Designing a minibinder against a YCII-related domain

The target is a YCII-related domain-containing protein from Actinomycetota: MAKYVLLYQGGSVPQTPEEGKKVTDAWMAWFGAAGDAILDPGNAFGAESAEGADIPPSRVNGYTIVKADSSDQVEGLLKGHPHLSAGGRIEIHETVDM

The starting binder is a helical miniprotein of 93 residues: HEETSEEKRKRNEKRYKKKKAKFRKRVKKKIESVDEDDQEKLEKAAEKAMKIADSLFNIIGYEMVEILSEDEFDEIIDDILDSLEDSLDKKLQ

The site has a helix at its center, where the target presents V23, T24, W27, M28 and F31. One target loop, V13 to T16, leads into this helix, and another, G35 to F45, follows it. The binder meets this largely nonpolar surface with its second and third helices.

All structures and effects described here come from a predictive model, with no binding measured. Each step mutates the incumbent, the best binder so far, and is judged against it.

Step 1, L68D, is predicted to weaken binding. L68 sits in the loop between the binder's second and third helices and rests on target P17. Aspartate keeps no stable contact, and nearby binder M64 and I67 lose part of their hold on the target. A short, charged side chain is probably a poor cover for a proline ring. Leucine stays.

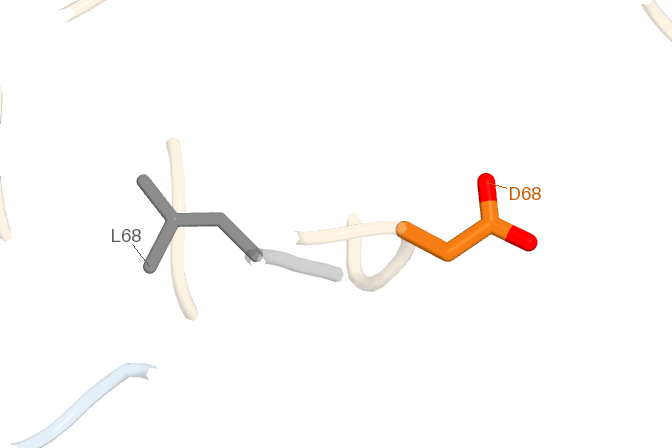
L68D, with the old binder overlaid on the new pose, the old side chain gray and the new one orange; target residues, blue in close-ups, are too distant to appear here. In every panel, a dashed line is a polar contact in that particular model; only those that persist from model to model count as bonds in the text.

Step 2, D79M, scores level with the incumbent. On the third helix, D79 forms a salt bridge with target K21, whereas methionine lies against target T24, D25 and M28. Binder E75 takes over the bridge, which may explain the even trade. The mutation is not kept.

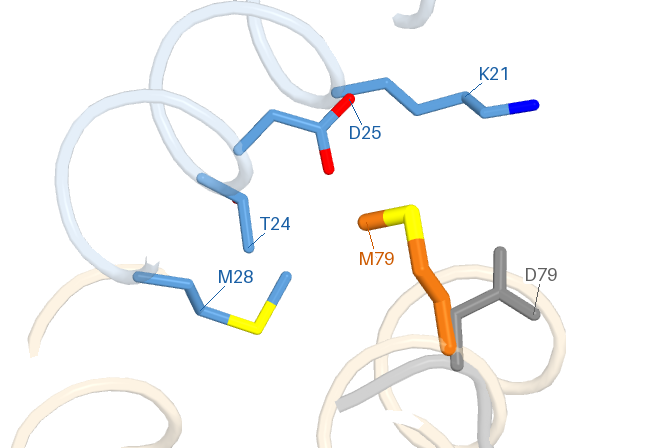
D79M with target K21, T24, D25 and M28.

Step 3, K48E, leaves predicted binding about the same. K48, on the second helix, hydrogen bonds to the backbone of target G35 and pairs with target D36. Glutamate does neither, so these polar contacts appear to be worth little, as is common where water competes for them. The incumbent stands.

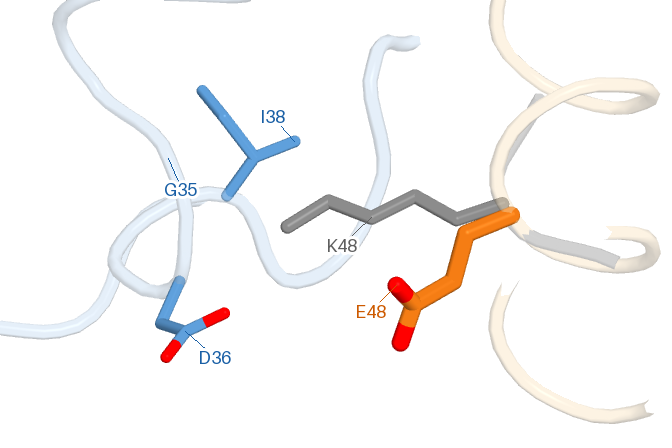
K48E with target G35, D36 and I38.

Step 4 combines S55T and M64F on the second helix, and the modelled interaction hardly changes. Threonine keeps serine's contact with target P41 and its hydrogen bond to the target G42 backbone, and it also nestles against that glycine. Phenylalanine covers target P14, G20 and V23, as methionine does. Both largely repeat the old side chain's job, and neither is carried forward.

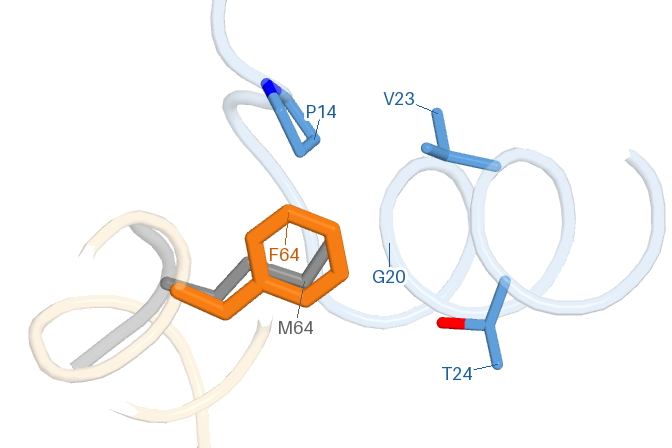
M64F with target P14, G20, V23 and T24.

Step 5, L56M, is predicted to strengthen binding. From the second helix, L56 faces target W27, M28 and F31 in the middle of the site. Methionine retains these partners and also reaches target T24. Its longer, unbranched chain probably follows the surface of the target helix better while remaining nonpolar. This design becomes the incumbent.

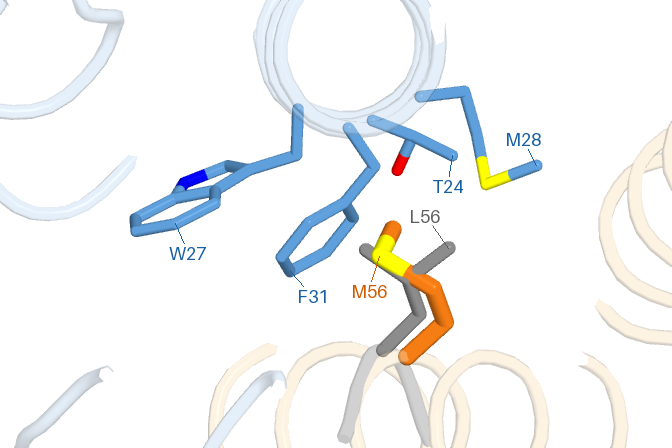
L56M with target T24, W27, M28 and F31.

Step 6 pairs K48L with E72D and scores above the incumbent. Binder K48, by now hydrogen bonded to the backbone of target I38, gives way to a leucine that makes nonpolar contact with the same residue. On the third helix, E72 leans on target P17, which the shorter aspartate only grazes. The leucine contact is a plausible source of the gain, but neither mutation is tested alone. Both are kept.

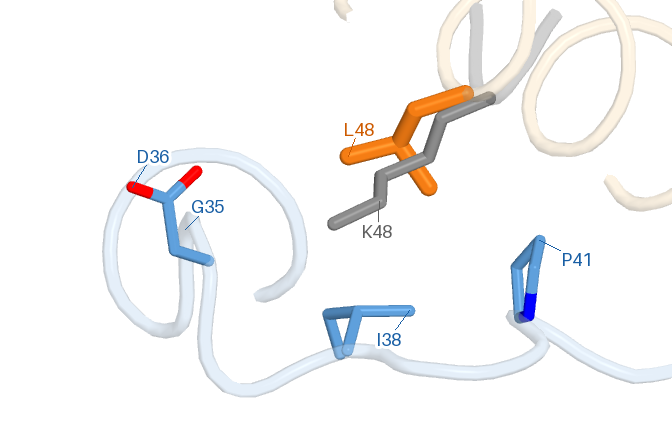
K48L with target G35, D36, I38 and P41.

With K51H and D79E in step 7, the modelled interaction gets much weaker. On the second helix, histidine keeps lysine's contact with target P41 and adds a hydrogen bond to the target G42 backbone. Glutamate touches target P17 and K21 but lacks aspartate's salt bridge. Elsewhere, binder M56, M64 and I67 lose target F31, V23 and P14, respectively. The new hydrogen bond seems not to repay this wider loosening, though the blame cannot be divided. Both mutations are dropped.

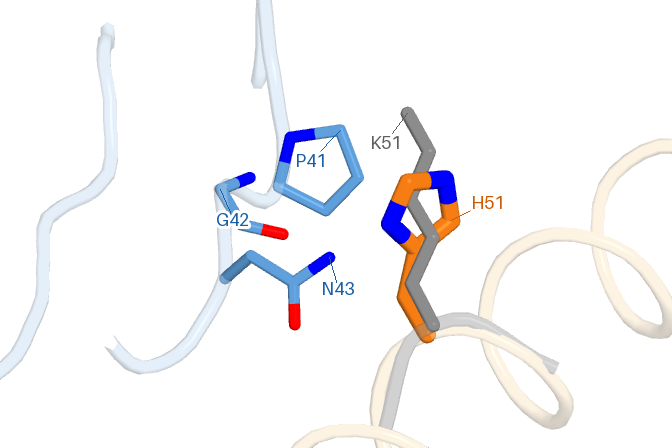
K51H with target P41, G42 and N43, the old binder overlaid on the new pose.

Step 8, M56H with I67L, scores far below the incumbent. Histidine still meets target M28 and F31 but gives up T24 and W27, and binder I59 and M64 lose target W27 and V23, respectively. Leucine, at the end of the second helix, keeps isoleucine's contacts and adds target P17. A rigid, polar ring in the nonpolar center is the likelier culprit. The pair is discarded.

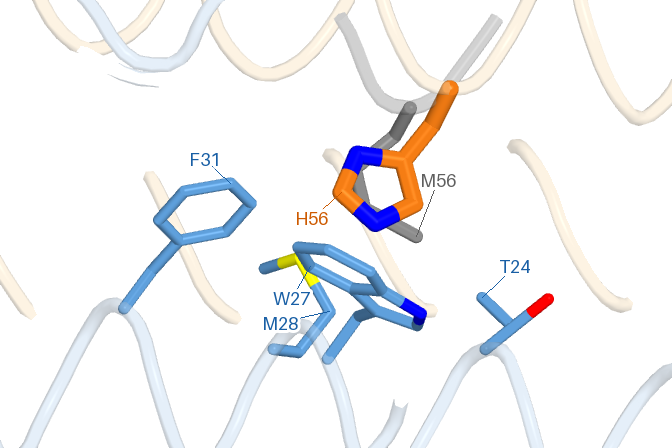
M56H with target T24, W27, M28 and F31.

Step 9 tests I67L alone, and predicted binding is essentially unchanged. Either isomer lies along target P14, Q15 and T16, and leucine's extra reach to target P17 brings no evident benefit. Isoleucine stays. Because this mutation is neutral by itself, the loss in step 8 points to M56H.

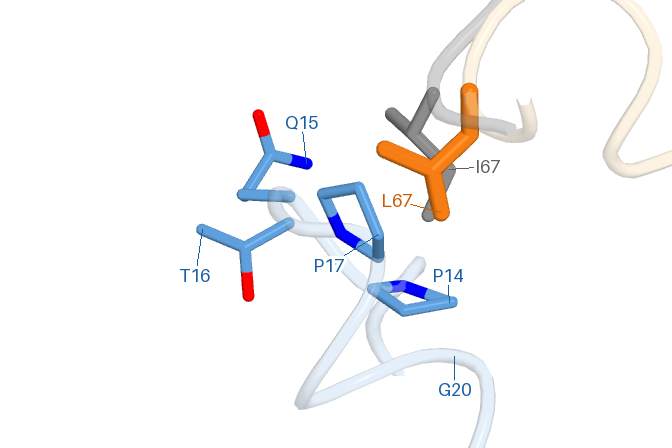
I67L with target P14, Q15, T16, P17 and G20.

Step 10, E63A with K91R, scores about even with the incumbent. On the second helix, E63 touches target A44, while alanine only skims target V13. On the third, arginine turns lysine's marginal approach to target D36 into a salt bridge. The effects may cancel, or both may be small, which would agree with step 3, where a bridge to target D36 proves dispensable. Neither is kept.

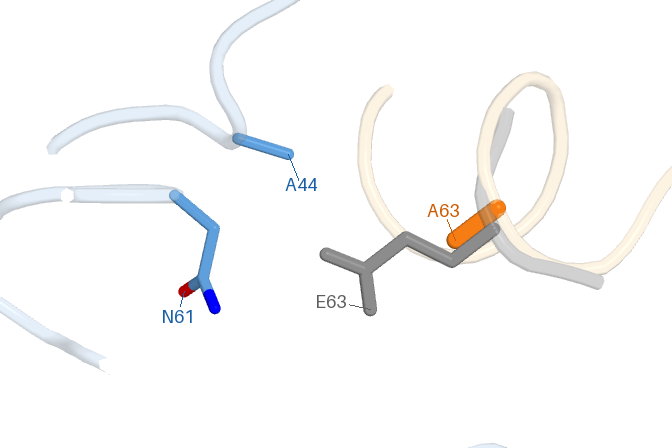
E63A with target A44 and N61.

Step 11, M56F with S83A, is predicted to weaken binding greatly. Phenylalanine meets the same target residues as methionine, and position 83, on the third helix, only brushes target M28 before and after. However, binder I59, M64 and I67 lose target W27, V23 and P14, respectively. The bulky ring may prop the second helix away from the target, although its effect is not isolated. The incumbent is retained.

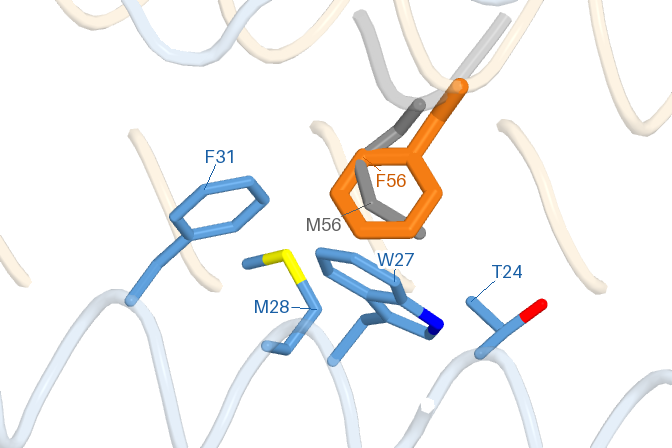
M56F with target T24, W27, M28 and F31.

Step 12 introduces M64K and D79K, and the design scores below the incumbent. K64 keeps methionine's contacts with target P14 and G20 but loses V23. K79 bridges to target D25 instead of K21, which pairs with binder D72 and E75. Binder I59 also loses target W27. Since step 2 tolerates removing the original bridge, a charge on the nonpolar patch is a reasonable suspect, but both mutations may contribute. Neither is adopted.

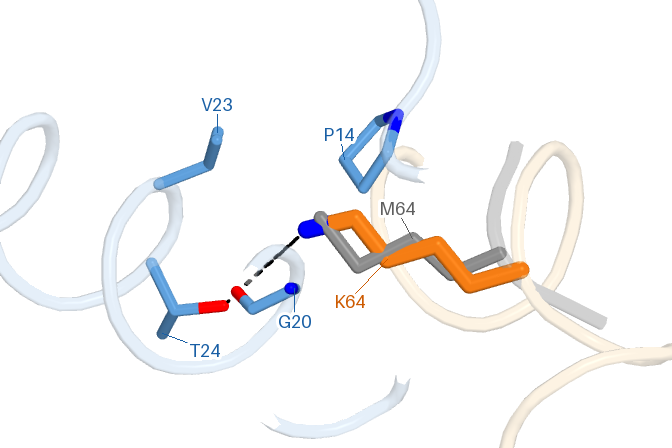
M64K with target P14, G20, V23 and T24.

After S55Y in step 13, the modelled interaction is about as strong as before. Tyrosine spreads across target Y8, W27, F31 and the stretch from P41 to A44, but it forfeits serine's hydrogen bond to the target G42 backbone. The added surface may merely offset that loss, so a wider footprint need not mean a better design. Serine remains.

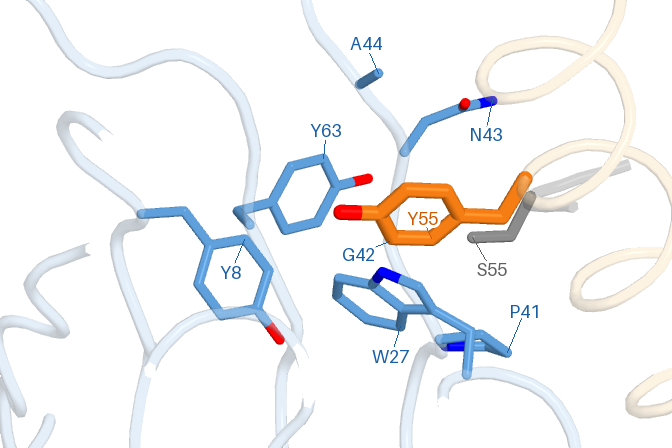
S55Y with target residues including Y8, W27 and P41 to A44.

Step 14, M64Q with S83Y, scores far below the incumbent. Glutamine loses methionine's contact with target V23 and hydrogen bonds to target T24 and the G20 backbone. Tyrosine settles onto target M28, which serine scarcely reaches. Meanwhile, binder I76 and I80 lose target T24, and binder D79 loses its salt bridge. The cost of burying an amide, or displacement of the third helix by the ring, could be responsible. Both are set aside.

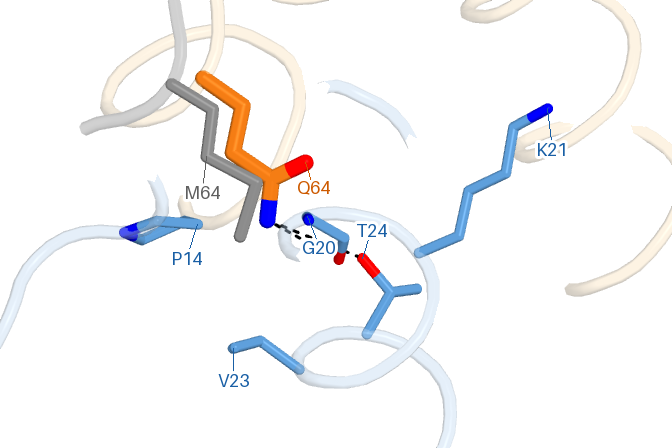
M64Q with target P14, G20, K21, V23 and T24.

Step 15 combines S55T and G61Q, and the modelled interaction gets stronger. Threonine preserves serine's contact with target P41 and its backbone hydrogen bond, and it also fits against target F31 and G42. Binder Y62, E63 and M64 gain target A44, V13 and T24, respectively, while binder I80 loses target T24. Position 61 has no lasting contact in either form, but replacing glycine may steady the second helix. S55T brings no gain alongside M64F in step 4, and it cannot take sole credit here. Both mutations enter the incumbent.

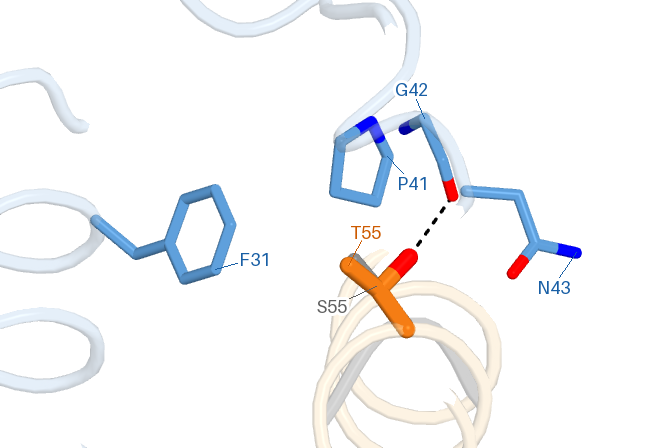
S55T with target F31, P41, G42 and N43.

Step 16, E3L, makes no appreciable difference to predicted binding. The position lies in a loop at the binder's N terminus, where neither side chain engages the target. It is not carried forward.

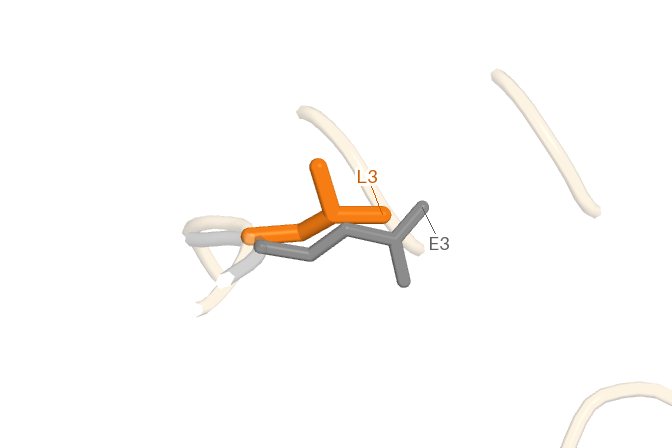
E3L, with no target residue near enough to draw.

Step 17, F73H, scores on a par with the incumbent. Although it belongs to the third helix, position 73 makes no sustained target contact with either ring, which probably explains the indifference. Phenylalanine stays.

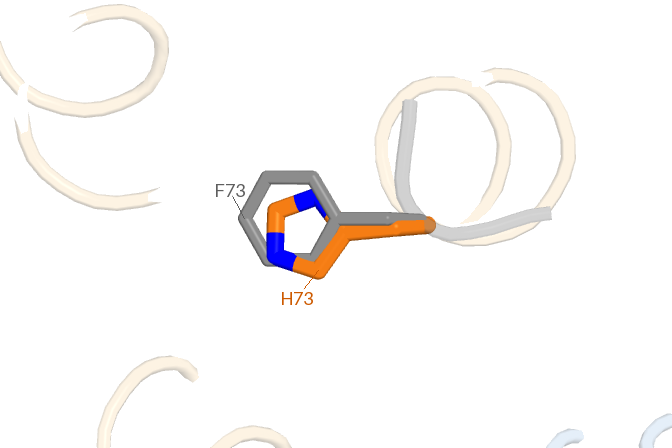
F73H, with no target residue within drawing range.

Step 18 brings D35P and E75D, and the modelled interaction holds steady. Binder position 35 is in a loop and position 75 is on the third helix. Neither holds on to the target before or after, and the incumbent is unchanged.

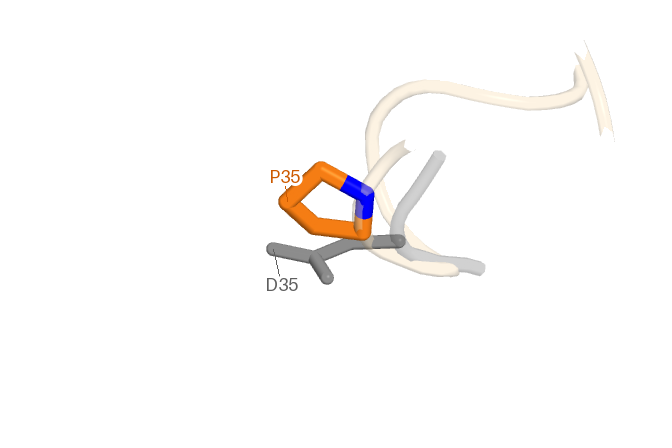
D35P, with the target too far away to be shown.

Step 19, S83N, scores about the same as the incumbent. Asparagine, like serine, only grazes target M28. Binder D79 comes close to the like-charged target D25, without an evident penalty. The mutation is not kept.

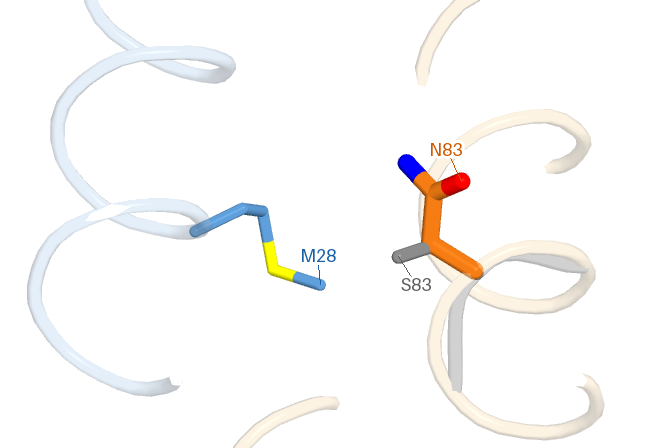
S83N with target M28.

The best design is the one from step 15, carrying K48L, S55T, L56M, G61Q and E72D. It scores far above the starting binder, and its interface is predicted with confidence.

Its sequence is: HEETSEEKRKRNEKRYKKKKAKFRKRVKKKIESVDEDDQEKLEKAAELAMKIADTMFNIIQYEMVEILSEDDFDEIIDDILDSLEDSLDKKLQ

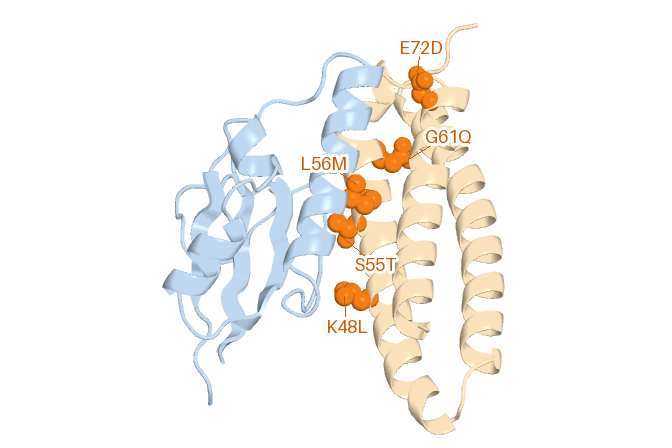
The whole final complex, with the target pale blue, the binder pale orange and the side chains that differ from the start as orange spheres.

The predictions favor a binder whose second helix lays a nonpolar stripe along the target helix. At its center, position 56 does best with methionine, which spans target T24, W27, M28 and F31, flanked by binder I52 on target F31 and binder I59 on target W27. Toward target P14 to V23, the favored binder residues are again hydrophobic: methionine or perhaps phenylalanine at 64, isoleucine or leucine at 67, and leucine at 68. Every design predicted to bind more weakly loses the contact between position 64 and target V23. The third helix supports the stripe with I76, I80 and L84, and its D79 pairs with target K21, a job another nearby acid can take over.

Along the target loop from I38 to A44, the predictions favor mixed chemistry. Binder L48 meets target I38, binder T55 combines nonpolar contact with a hydrogen bond to the target G42 backbone, and binder N58 hydrogen bonds to target N43. The evidence for L48 is shared with D72, and that for T55 with the helix-friendly Q61.

The predictions argue against aspartate at 68 and, from paired mutations, against histidine or phenylalanine at 56, lysine or glutamine at 64, and the combination of H51 with E79. Salt bridges to target D36 appear to offer little, and a new polar contact is unlikely to help if the nonpolar stripe loosens to make room for it.